# Substitutions in a minibinder against the McjB C-terminal domain

The binder covers a mixed surface of helices, loops and strands on its target, a bacterial microcin J25-processing protein McjB C-terminal domain-containing protein. Acidic side chains there lie alongside nonpolar and small polar ones. The 66-residue minibinder meets them with its first helix, two strands and its C-terminal tail.

Target sequence: MGNLQELVLNFRRVMERLNPSDFVGTSLSVSKFPSACCDDASQILAAYLTDNGFSGAALIRGEYGGKSEELHSHVWLDLDGFKIDVTADQFNKRGYDNPSVIIAQENEFLETFETTNDGIADFRIHLKDYSDPGLESDFESCYKVVLSHLSAQA

Starting binder sequence: GLVEPSPKVAKYWKNHIFRQRHRYPRDPARVEIEQNDDYVLLRLFVGPRLYEILQFRDGDSELINP

Here is the predicted structure of the unmutated complex.
Amino acid sequence: MGNLQELVLNFRRVMERLNPSDFVGTSLSVSKFPSACCDDASQILAAYLTDNGFSGAALIRGEYGGKSEELHSHVWLDLDGFKIDVTADQFNKRGYDNPSVIIAQENEFLETFETTNDGIADFRIHLKDYSDPGLESDFESCYKVVLSHLSAQA
Amino acid sequence: GLVEPSPKVAKYWKNHIFRQRHRYPRDPARVEIEQNDDYVLLRLFVGPRLYEILQFRDGDSELINP
Repeated sequence: MGNLQELVLNFRRVMERLNPSDFVGTSLSVSKFPSACCDDASQILAAYLTDNGFSGAALIRGEYGGKSEELHSHVWLDLDGFKIDVTADQFNKRGYDNPSVIIAQENEFLETFETTNDGIADFRIHLKDYSDPGLESDFESCYKVVLSHLSAQA
Repeated sequence: GLVEPSPKVAKYWKNHIFRQRHRYPRDPARVEIEQNDDYVLLRLFVGPRLYEILQFRDGDSELINP
């Protein structure tokens, strides 16, 4: 928990400093984190967690969430029963009060969604079914950018 | 005139449609276009569900999580 929390917080800090111009592919290259990038950011976070000893995070797709089912879709991670979300505060402009990072077994906001488990979230595994090397390469490029900034924190 | 998407925006949007069609093969993804003098909106639907909006306005593009 403590080491996991540190990893997720560091990832979030790096993502906050990066801009679309720092990326060449994925939603991160066209939207300023944390807006409209929950799916791609979650898959990259899952790769980072795997490389640091926390493997097996599931990609959770939520639908029809919010107070009146008005939030059409959202994506986050489940790791060993913990919900991990680094983009929930994108909804604060719509009247919510989410923290920048959620790490919790229970969370009232995320529990408003109807969920589907979309398998292992690490993009290196998740994207294999798509059989698209260009898509894989785009995610790898994004991950390398994020890793270079995480290393610079040392 | 109309804003032409940058190559990276076009690539992302094409890949996004491909990913939704792969994920939901029984509810084919479709795009509805709304255009006026001020903007162009591309709305990506899967069945009745709106997944994402790509907006072009004043030479800029923006992804909106609806």

All structures and binding effects described here come from computational prediction, not from experiments. Each design is made from the baseline, the best binder up to that point, and compared with it. Substitutions always refer to the binder.

## 1. S61V

Binder S61, on the fourth strand, has no consistent contact with the target. Replacing it with valine is computed to be favorable. The new side chain just reaches target V30, probably adding a little nonpolar contact, and its branched shape may also suit the strand. S61V is carried into the baseline.

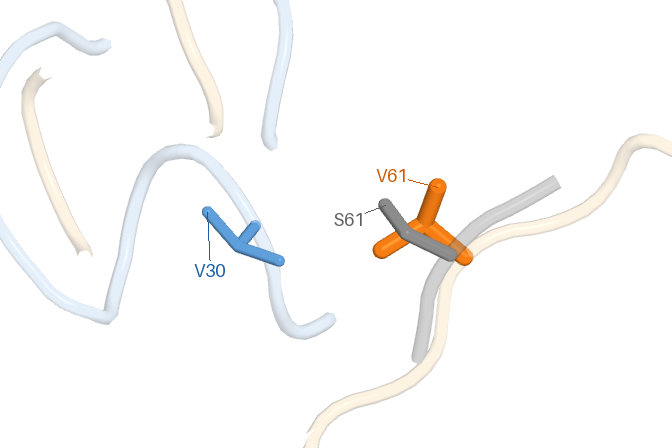
S61V beside target V30, with the old side chain in gray, the new one in orange and target residues in blue. Only one of the repeated predictions is pictured each time, with dashes for its possible hydrogen bonds; only those that persist from model to model count as bonds in the text.

## 2. Y12P

Y12, in the binder's first helix, lies against target G25, T26, S27 and V30. With proline here, the design is predicted to bind much more weakly. No reliable bound arrangement emerges. Proline removes the broad aromatic surface and cannot donate a helical backbone hydrogen bond, and either could be responsible. Y12 stays.

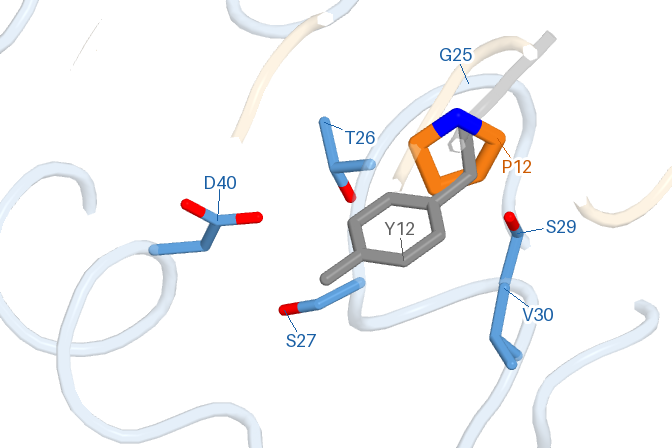
Y12P with target G25, T26, S27, S29, V30 and D40.

## 3. H22V and N65Y

In the binder's helix, H22 rests on target Y130 and hydrogen-bonds to the D129 backbone. In the tail, N65 touches target A36 and hydrogen-bonds with S73 and R94. The predicted effect of substituting both is strongly negative.

V22 keeps the Y130 contact without the hydrogen bond, while Y65 turns to target H72, touching it and hydrogen-bonding to it. Binder L63 shifts from target S27 to A36, and binder P66 loses its backbone bond to H72. The displaced tail is a plausible cause, but this design cannot separate the substitutions. Neither is kept.

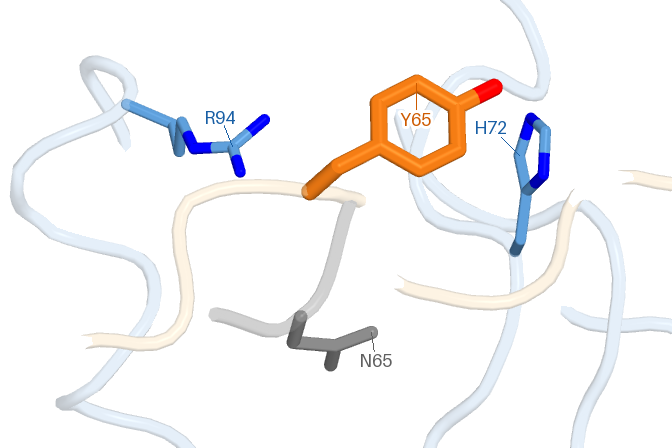
N65Y near target H72 and R94, with the old binder laid onto the new pose.

## 4. R19A

R19, in the binder's helix, forms salt bridges with target D39 and D40 and lies against Y130, L135 and F139. Alanine is predicted to be highly deleterious, and the binder has no dependable pose. This site seems central, although removing charge and length together does not show which matters more. R19 is retained.

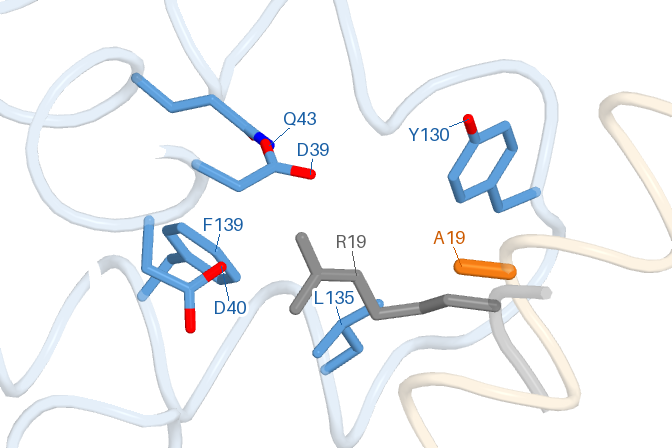
R19A with target D39, D40, Y130, L135 and F139.

## 5. N65Y

This design changes only binder N65, which touches target A36 and bonds with S73 and R94. The substitution is computed to be very unfavorable. Y65 hydrogen-bonds to the target S73 backbone and meets F91, but the R94 bond is gone. As in design 3, binder L63 moves from S27 to A36 and P66 loses its backbone bond to H72.

Tyrosine thus suffices for a large predicted loss without H22V, perhaps because its bulk pushes the tail out of place. The baseline is unchanged.

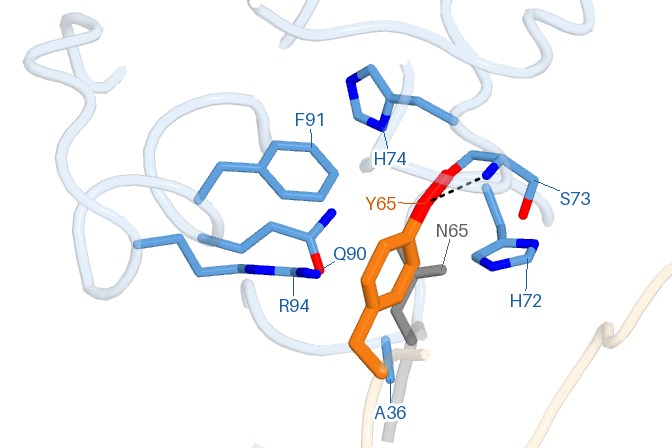
N65Y among target A36, H72, S73, F91 and R94.

## 6. K8R and F56Y

K8, early in the binder's helix, touches target S29 and hydrogen-bonds to the backbones of P20 and F23. Binder F56, on the third strand, makes no lasting target contact. With both substitutions, the design is predicted to bind more tightly.

R8 keeps only the S29 contact, and Y56 remains off the target. Elsewhere, binder I53 gains contact with target V30, and L63 and P66 with A36. Binder L63 leaves S27, while N65 gives up A36 and its bond to the S73 backbone. Better seating of the strands and tail may explain the gain, but neither substitution can be credited alone. Both join S61V in the baseline.

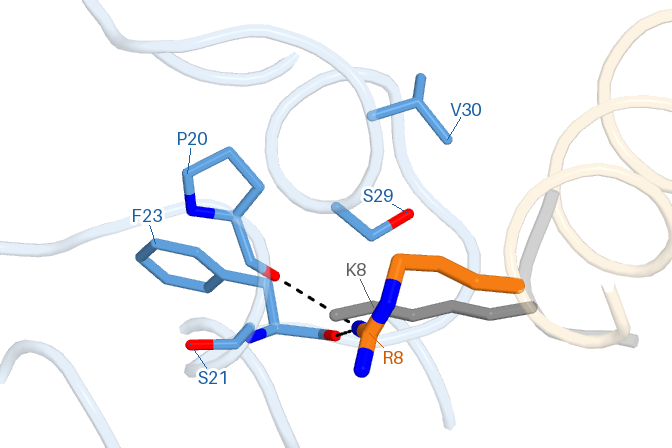
K8R with target P20, F23, S29 and V30.

## 7. R8F

Binder R8 rests against target S29. The predicted effect of phenylalanine in its place is negative. The ring only grazes target F23, S29 and V30, so a rigid nonpolar group may be left poorly buried where a flexible, charged one could face water. R8 remains.

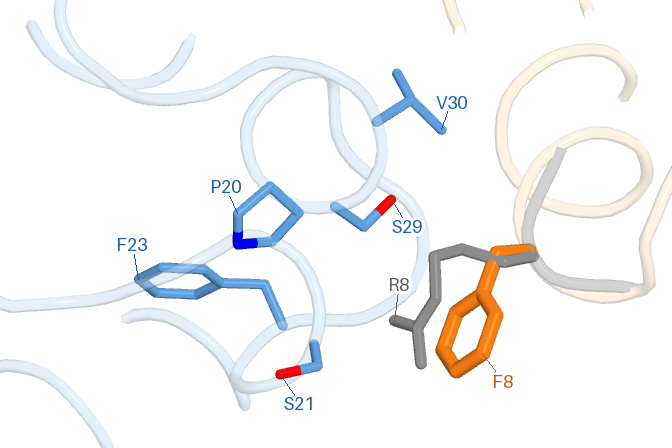
R8F near target F23, S29 and V30.

## 8. F18M

F18, in the binder's helix, contacts target Y130 and D132. Methionine is predicted to be neutral. It keeps those contacts and also reaches target L135, which suggests that nonpolar surface can serve here without an aromatic ring. With no clear gain, the baseline keeps F18.

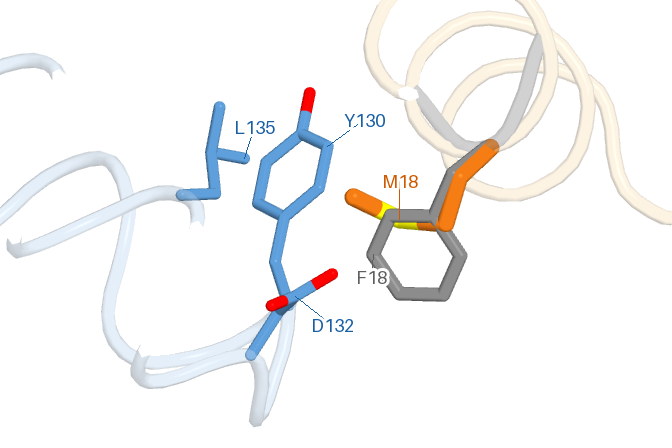
F18M with target Y130, D132 and L135.

## 9. R8E

This substitution reverses the charge of binder R8, the residue against target S29. Predicted binding is essentially unchanged. E8 only brushes target V30, and binder L63 loses its contact with S31. Positive charge therefore appears unnecessary at position 8, and together with design 7 this suggests that polarity matters more than sign. R8E is not adopted.

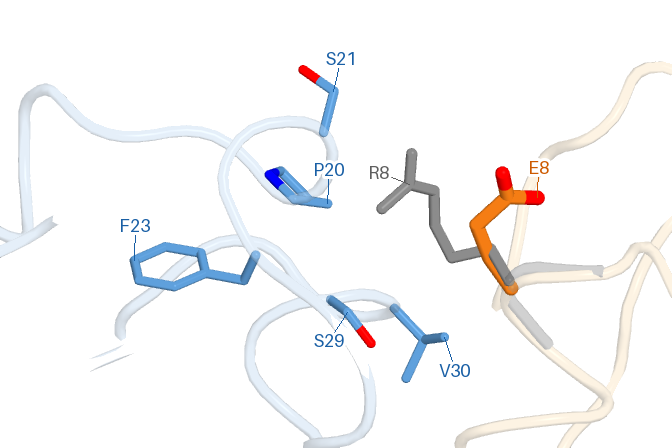
R8E near target F23, S29 and V30.

## 10. R19M

Binder R19 pairs with target D39 and D40 while lying along Y130, L135 and F139. Changing it to methionine is computed to make little difference. The salt bridges disappear, but M19 preserves the contacts with Y130, L135 and F139. Set beside the alanine result, this implies that a long, flexible chain filling the nonpolar site can do without the charge. The baseline keeps arginine.

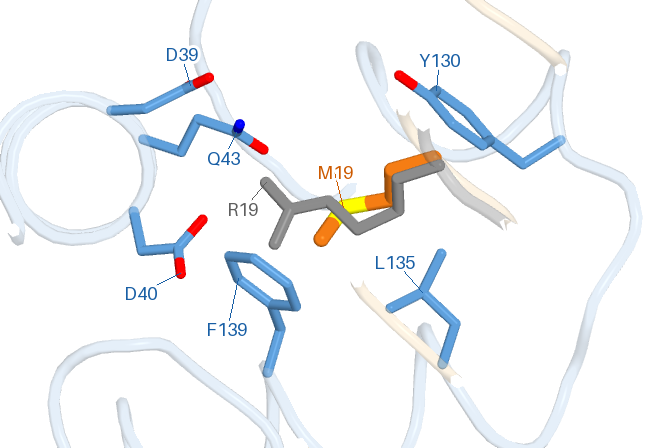
R19M with target D39, D40, Y130, L135 and F139.

## 11. F18M and V61Y

Binder F18 touches target Y130 and D132, and binder V61 now sits against target V30. The combined substitution is computed to be unfavorable.

M18 again adds L135. Y61 stays on V30 and hydrogen-bonds to the target S29 backbone, but binder R8 loses S29, I53 loses V30, and P66 loses its backbone bond to S73. Because F18M alone is predicted to be neutral, V61Y is the likelier cause, its ring perhaps crowding out neighboring contacts. Neither is carried forward.

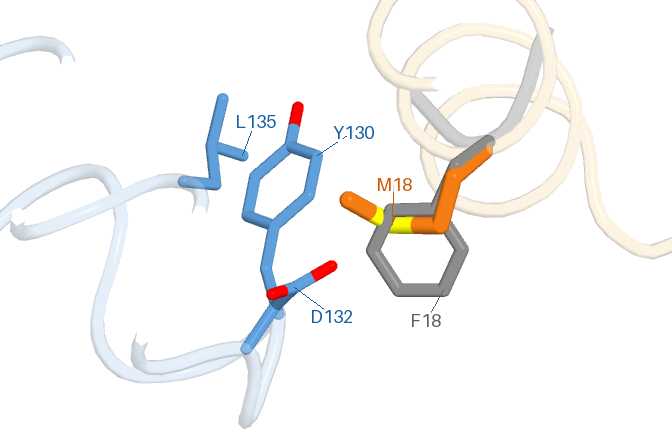
F18M, one of this design's substitutions, with target Y130, D132 and L135.

## 12. V9E and R49P

V9, in the binder's helix, lightly touches target V30, and R49, on the third strand, forms a salt bridge with target E63. This design is predicted to bind far more weakly, with no trustworthy pose. Glutamate puts a charge beside a nonpolar residue, while proline removes the salt bridge and may distort the strand. Their shares of the loss are unknown, and both are dropped.

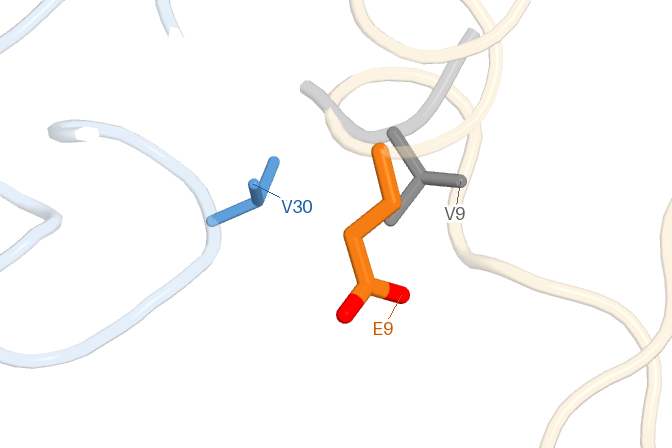
V9E beside target V30.

## 13. R19N and R23I

Binder R19 bridges to target D39 and D40 and contacts Y130, L135 and F139. One turn along the helix, R23 also pairs with D39 and lies against the like-charged target R61. Substituting both is predicted to be strongly deleterious.

N19 touches and hydrogen-bonds to Y130 but reaches neither L135 nor F139. I23 keeps the contact with target R61, and binder H22 loses its bond to D129. Losing the salt bridges along with much of the nonpolar contact probably outweighs any relief of repulsion, though the substitutions are not isolated. Both arginines stay.

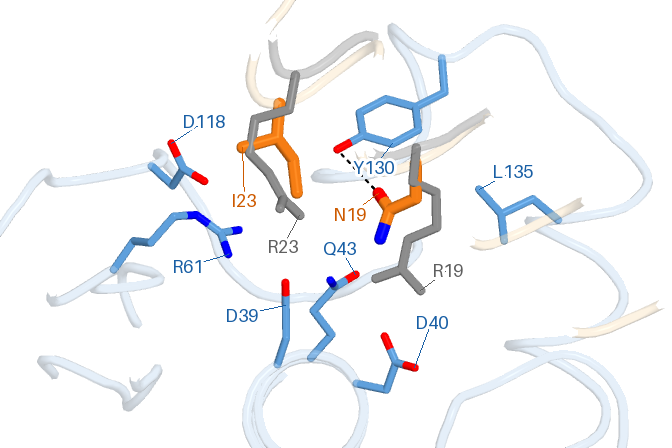
R19N and R23I with target D39, D40, R61, Y130 and L135.

## 14. R19W

Tryptophan replaces binder R19 at its site among target D39, D40, Y130, L135 and F139. The predicted effect is negative and large. W19 keeps the nonpolar partners and adds target Q43, H126 and L127, but forms no salt bridges. Since methionine is tolerated without them, the bulky, rigid ring is the more likely problem, and a wider spread of contacts need not mean a better fit. R19W is discarded.

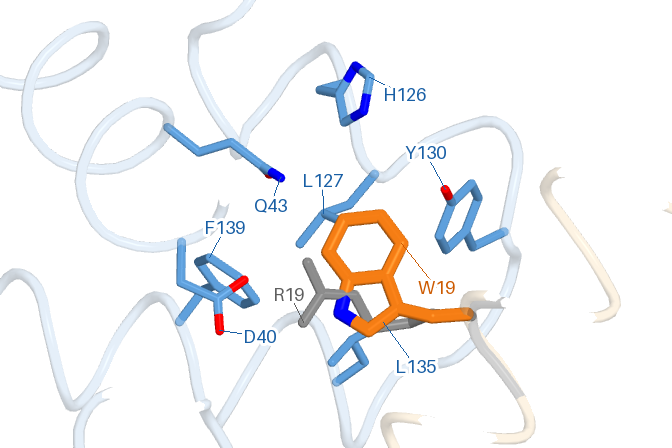
R19W with target Q43, H126, L127, Y130, L135 and F139.

## 15. R19D

Here aspartate replaces binder R19, the partner of target D39, D40, Y130, L135 and F139. The design is predicted to bind more weakly. D19 touches and hydrogen-bonds to Y130, but falls short of L135 and F139 and brings negative charge near D39. Binder H22 also loses its D129 bond, and L63 its S31 contact.

Short reach and repulsion probably both contribute, although the contacts do not explain why the loss is smaller than with alanine. The baseline stands.

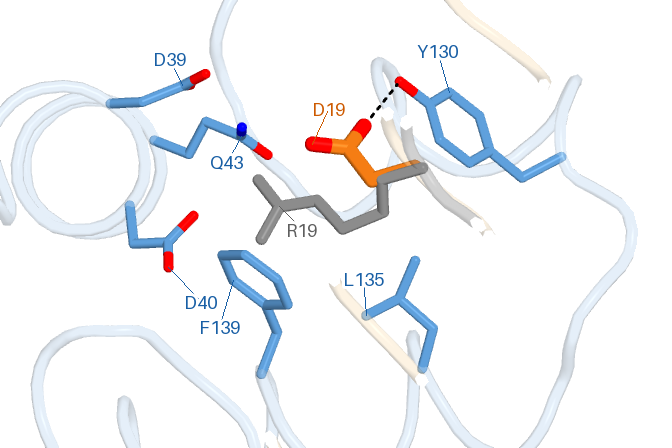
R19D with target D39, D40, Y130, L135 and F139.

## 16. K11S and F18I

In the binder's helix, K11 lies against target V24 and G25 and forms a salt bridge with D138, while F18 touches Y130 and D132. The pair of substitutions is predicted to be neutral. S11 only skims G25 and D138, I18 retains just D132, and binder L63 loses S31. The K11 salt bridge and the F18 ring appear dispensable, at least in this combination. Neither substitution enters the baseline.

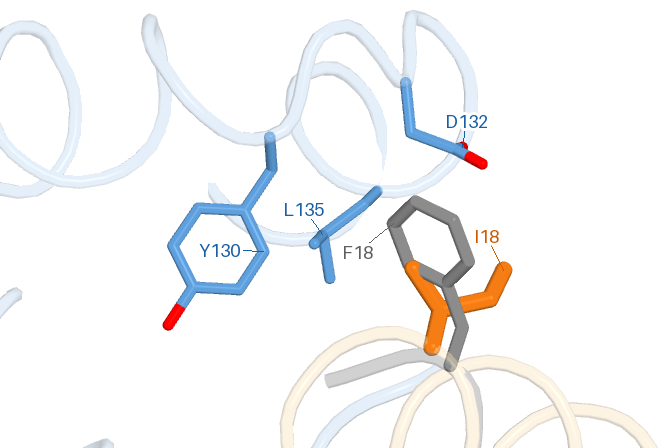
F18I with target Y130, D132 and L135.

## 17. N65S

In the current baseline, binder N65 makes only glancing contact with target H72. Serine leaves predicted binding about the same. S65 has no persistent target contact, and binder P66 loses its backbone bond to S73. Position 65 seems to contribute little in this pose, so a smaller side chain costs little. N65 is retained.

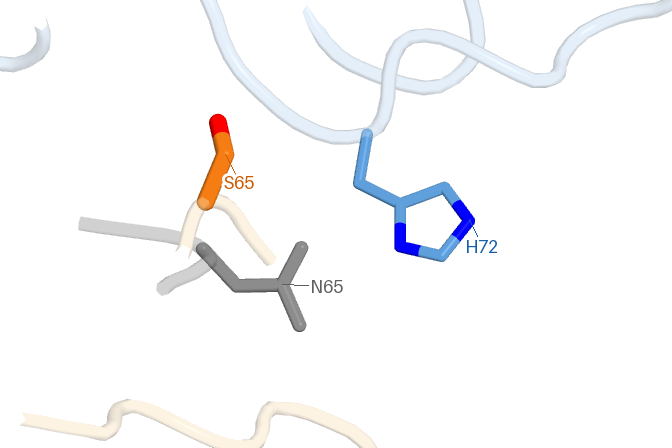
N65S near target H72.

## 18. H22Q and N65H

Binder H22 contacts target Y130 and bonds to the D129 backbone, while N65 lightly meets target H72. Together, the substitutions are computed to be neutral.

Q22 keeps Y130 without the hydrogen bond, and H65 settles against target A36 and F91. Binder L63 trades V30 for S27, and P66 loses A36 and its S73 bond. Gains and losses may roughly cancel. Histidine could be easier to accommodate than the larger tyrosine, but that substitution was made on an earlier baseline with different tail contacts. The baseline does not change.

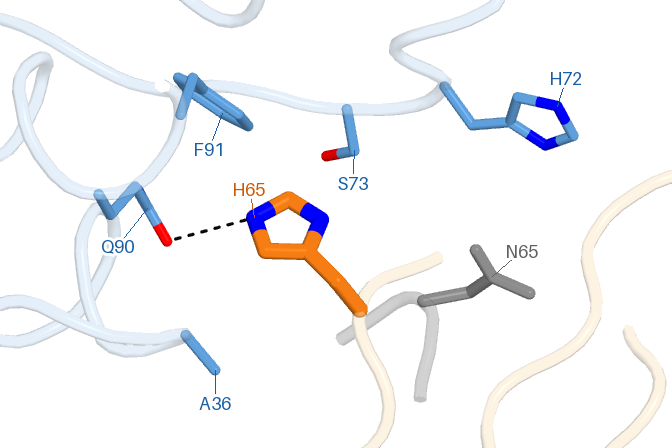
N65H with target A36, H72, S73 and F91.

## The resulting binder

Design 6 is the best overall, carrying K8R, F56Y and S61V. It is predicted to bind much more tightly than the starting binder, and its interface is modelled with confidence.

Final binder sequence: GLVEPSPRVAKYWKNHIFRQRHRYPRDPARVEIEQNDDYVLLRLFVGPRLYEILQYRDGDVELINP

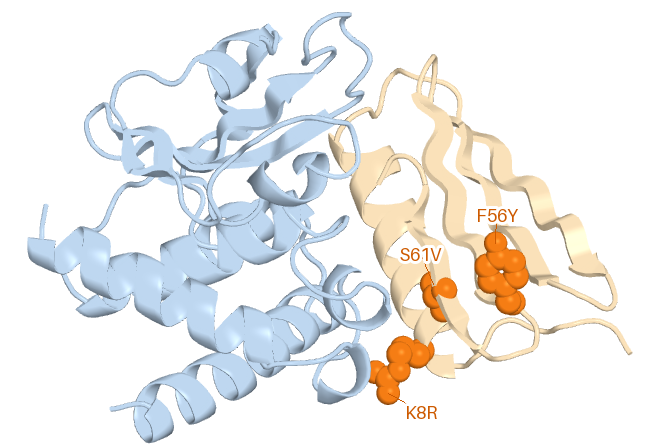
The whole final complex, with the target in pale blue, the binder in pale orange and the side chains that differ from the start as orange spheres.

## What the predictions favor against this target

The predictions favor a long, flexible side chain at binder position 19, reaching target Y130, L135 and F139. Arginine also pairs with D39 and D40, but methionine does about as well. Short, acidic and bulky aromatic replacements all fare worse.

Around target V30, the preferred arrangement is binder Y12 from the helix with compact nonpolar side chains from the strands: I53, V61 and L63. Proline at 12 is strongly disfavored, and tyrosine at 61 probably crowds the site. Binder V9, R23 and R49 are prudent to keep, with the arginines paired to target D39 and E63, although each is changed only alongside another substitution.

Other binder positions allow more latitude. Position 8 accepts either charge but disfavors phenylalanine, and 18 accepts methionine. Within paired substitutions, serine at 11, isoleucine at 18 and glutamine at 22 are tolerated. At 65, the predictions favor a small or medium polar residue over tyrosine. Across the interface, they favor side chains that fit without displacing their neighbors over larger ones that merely touch more of the target.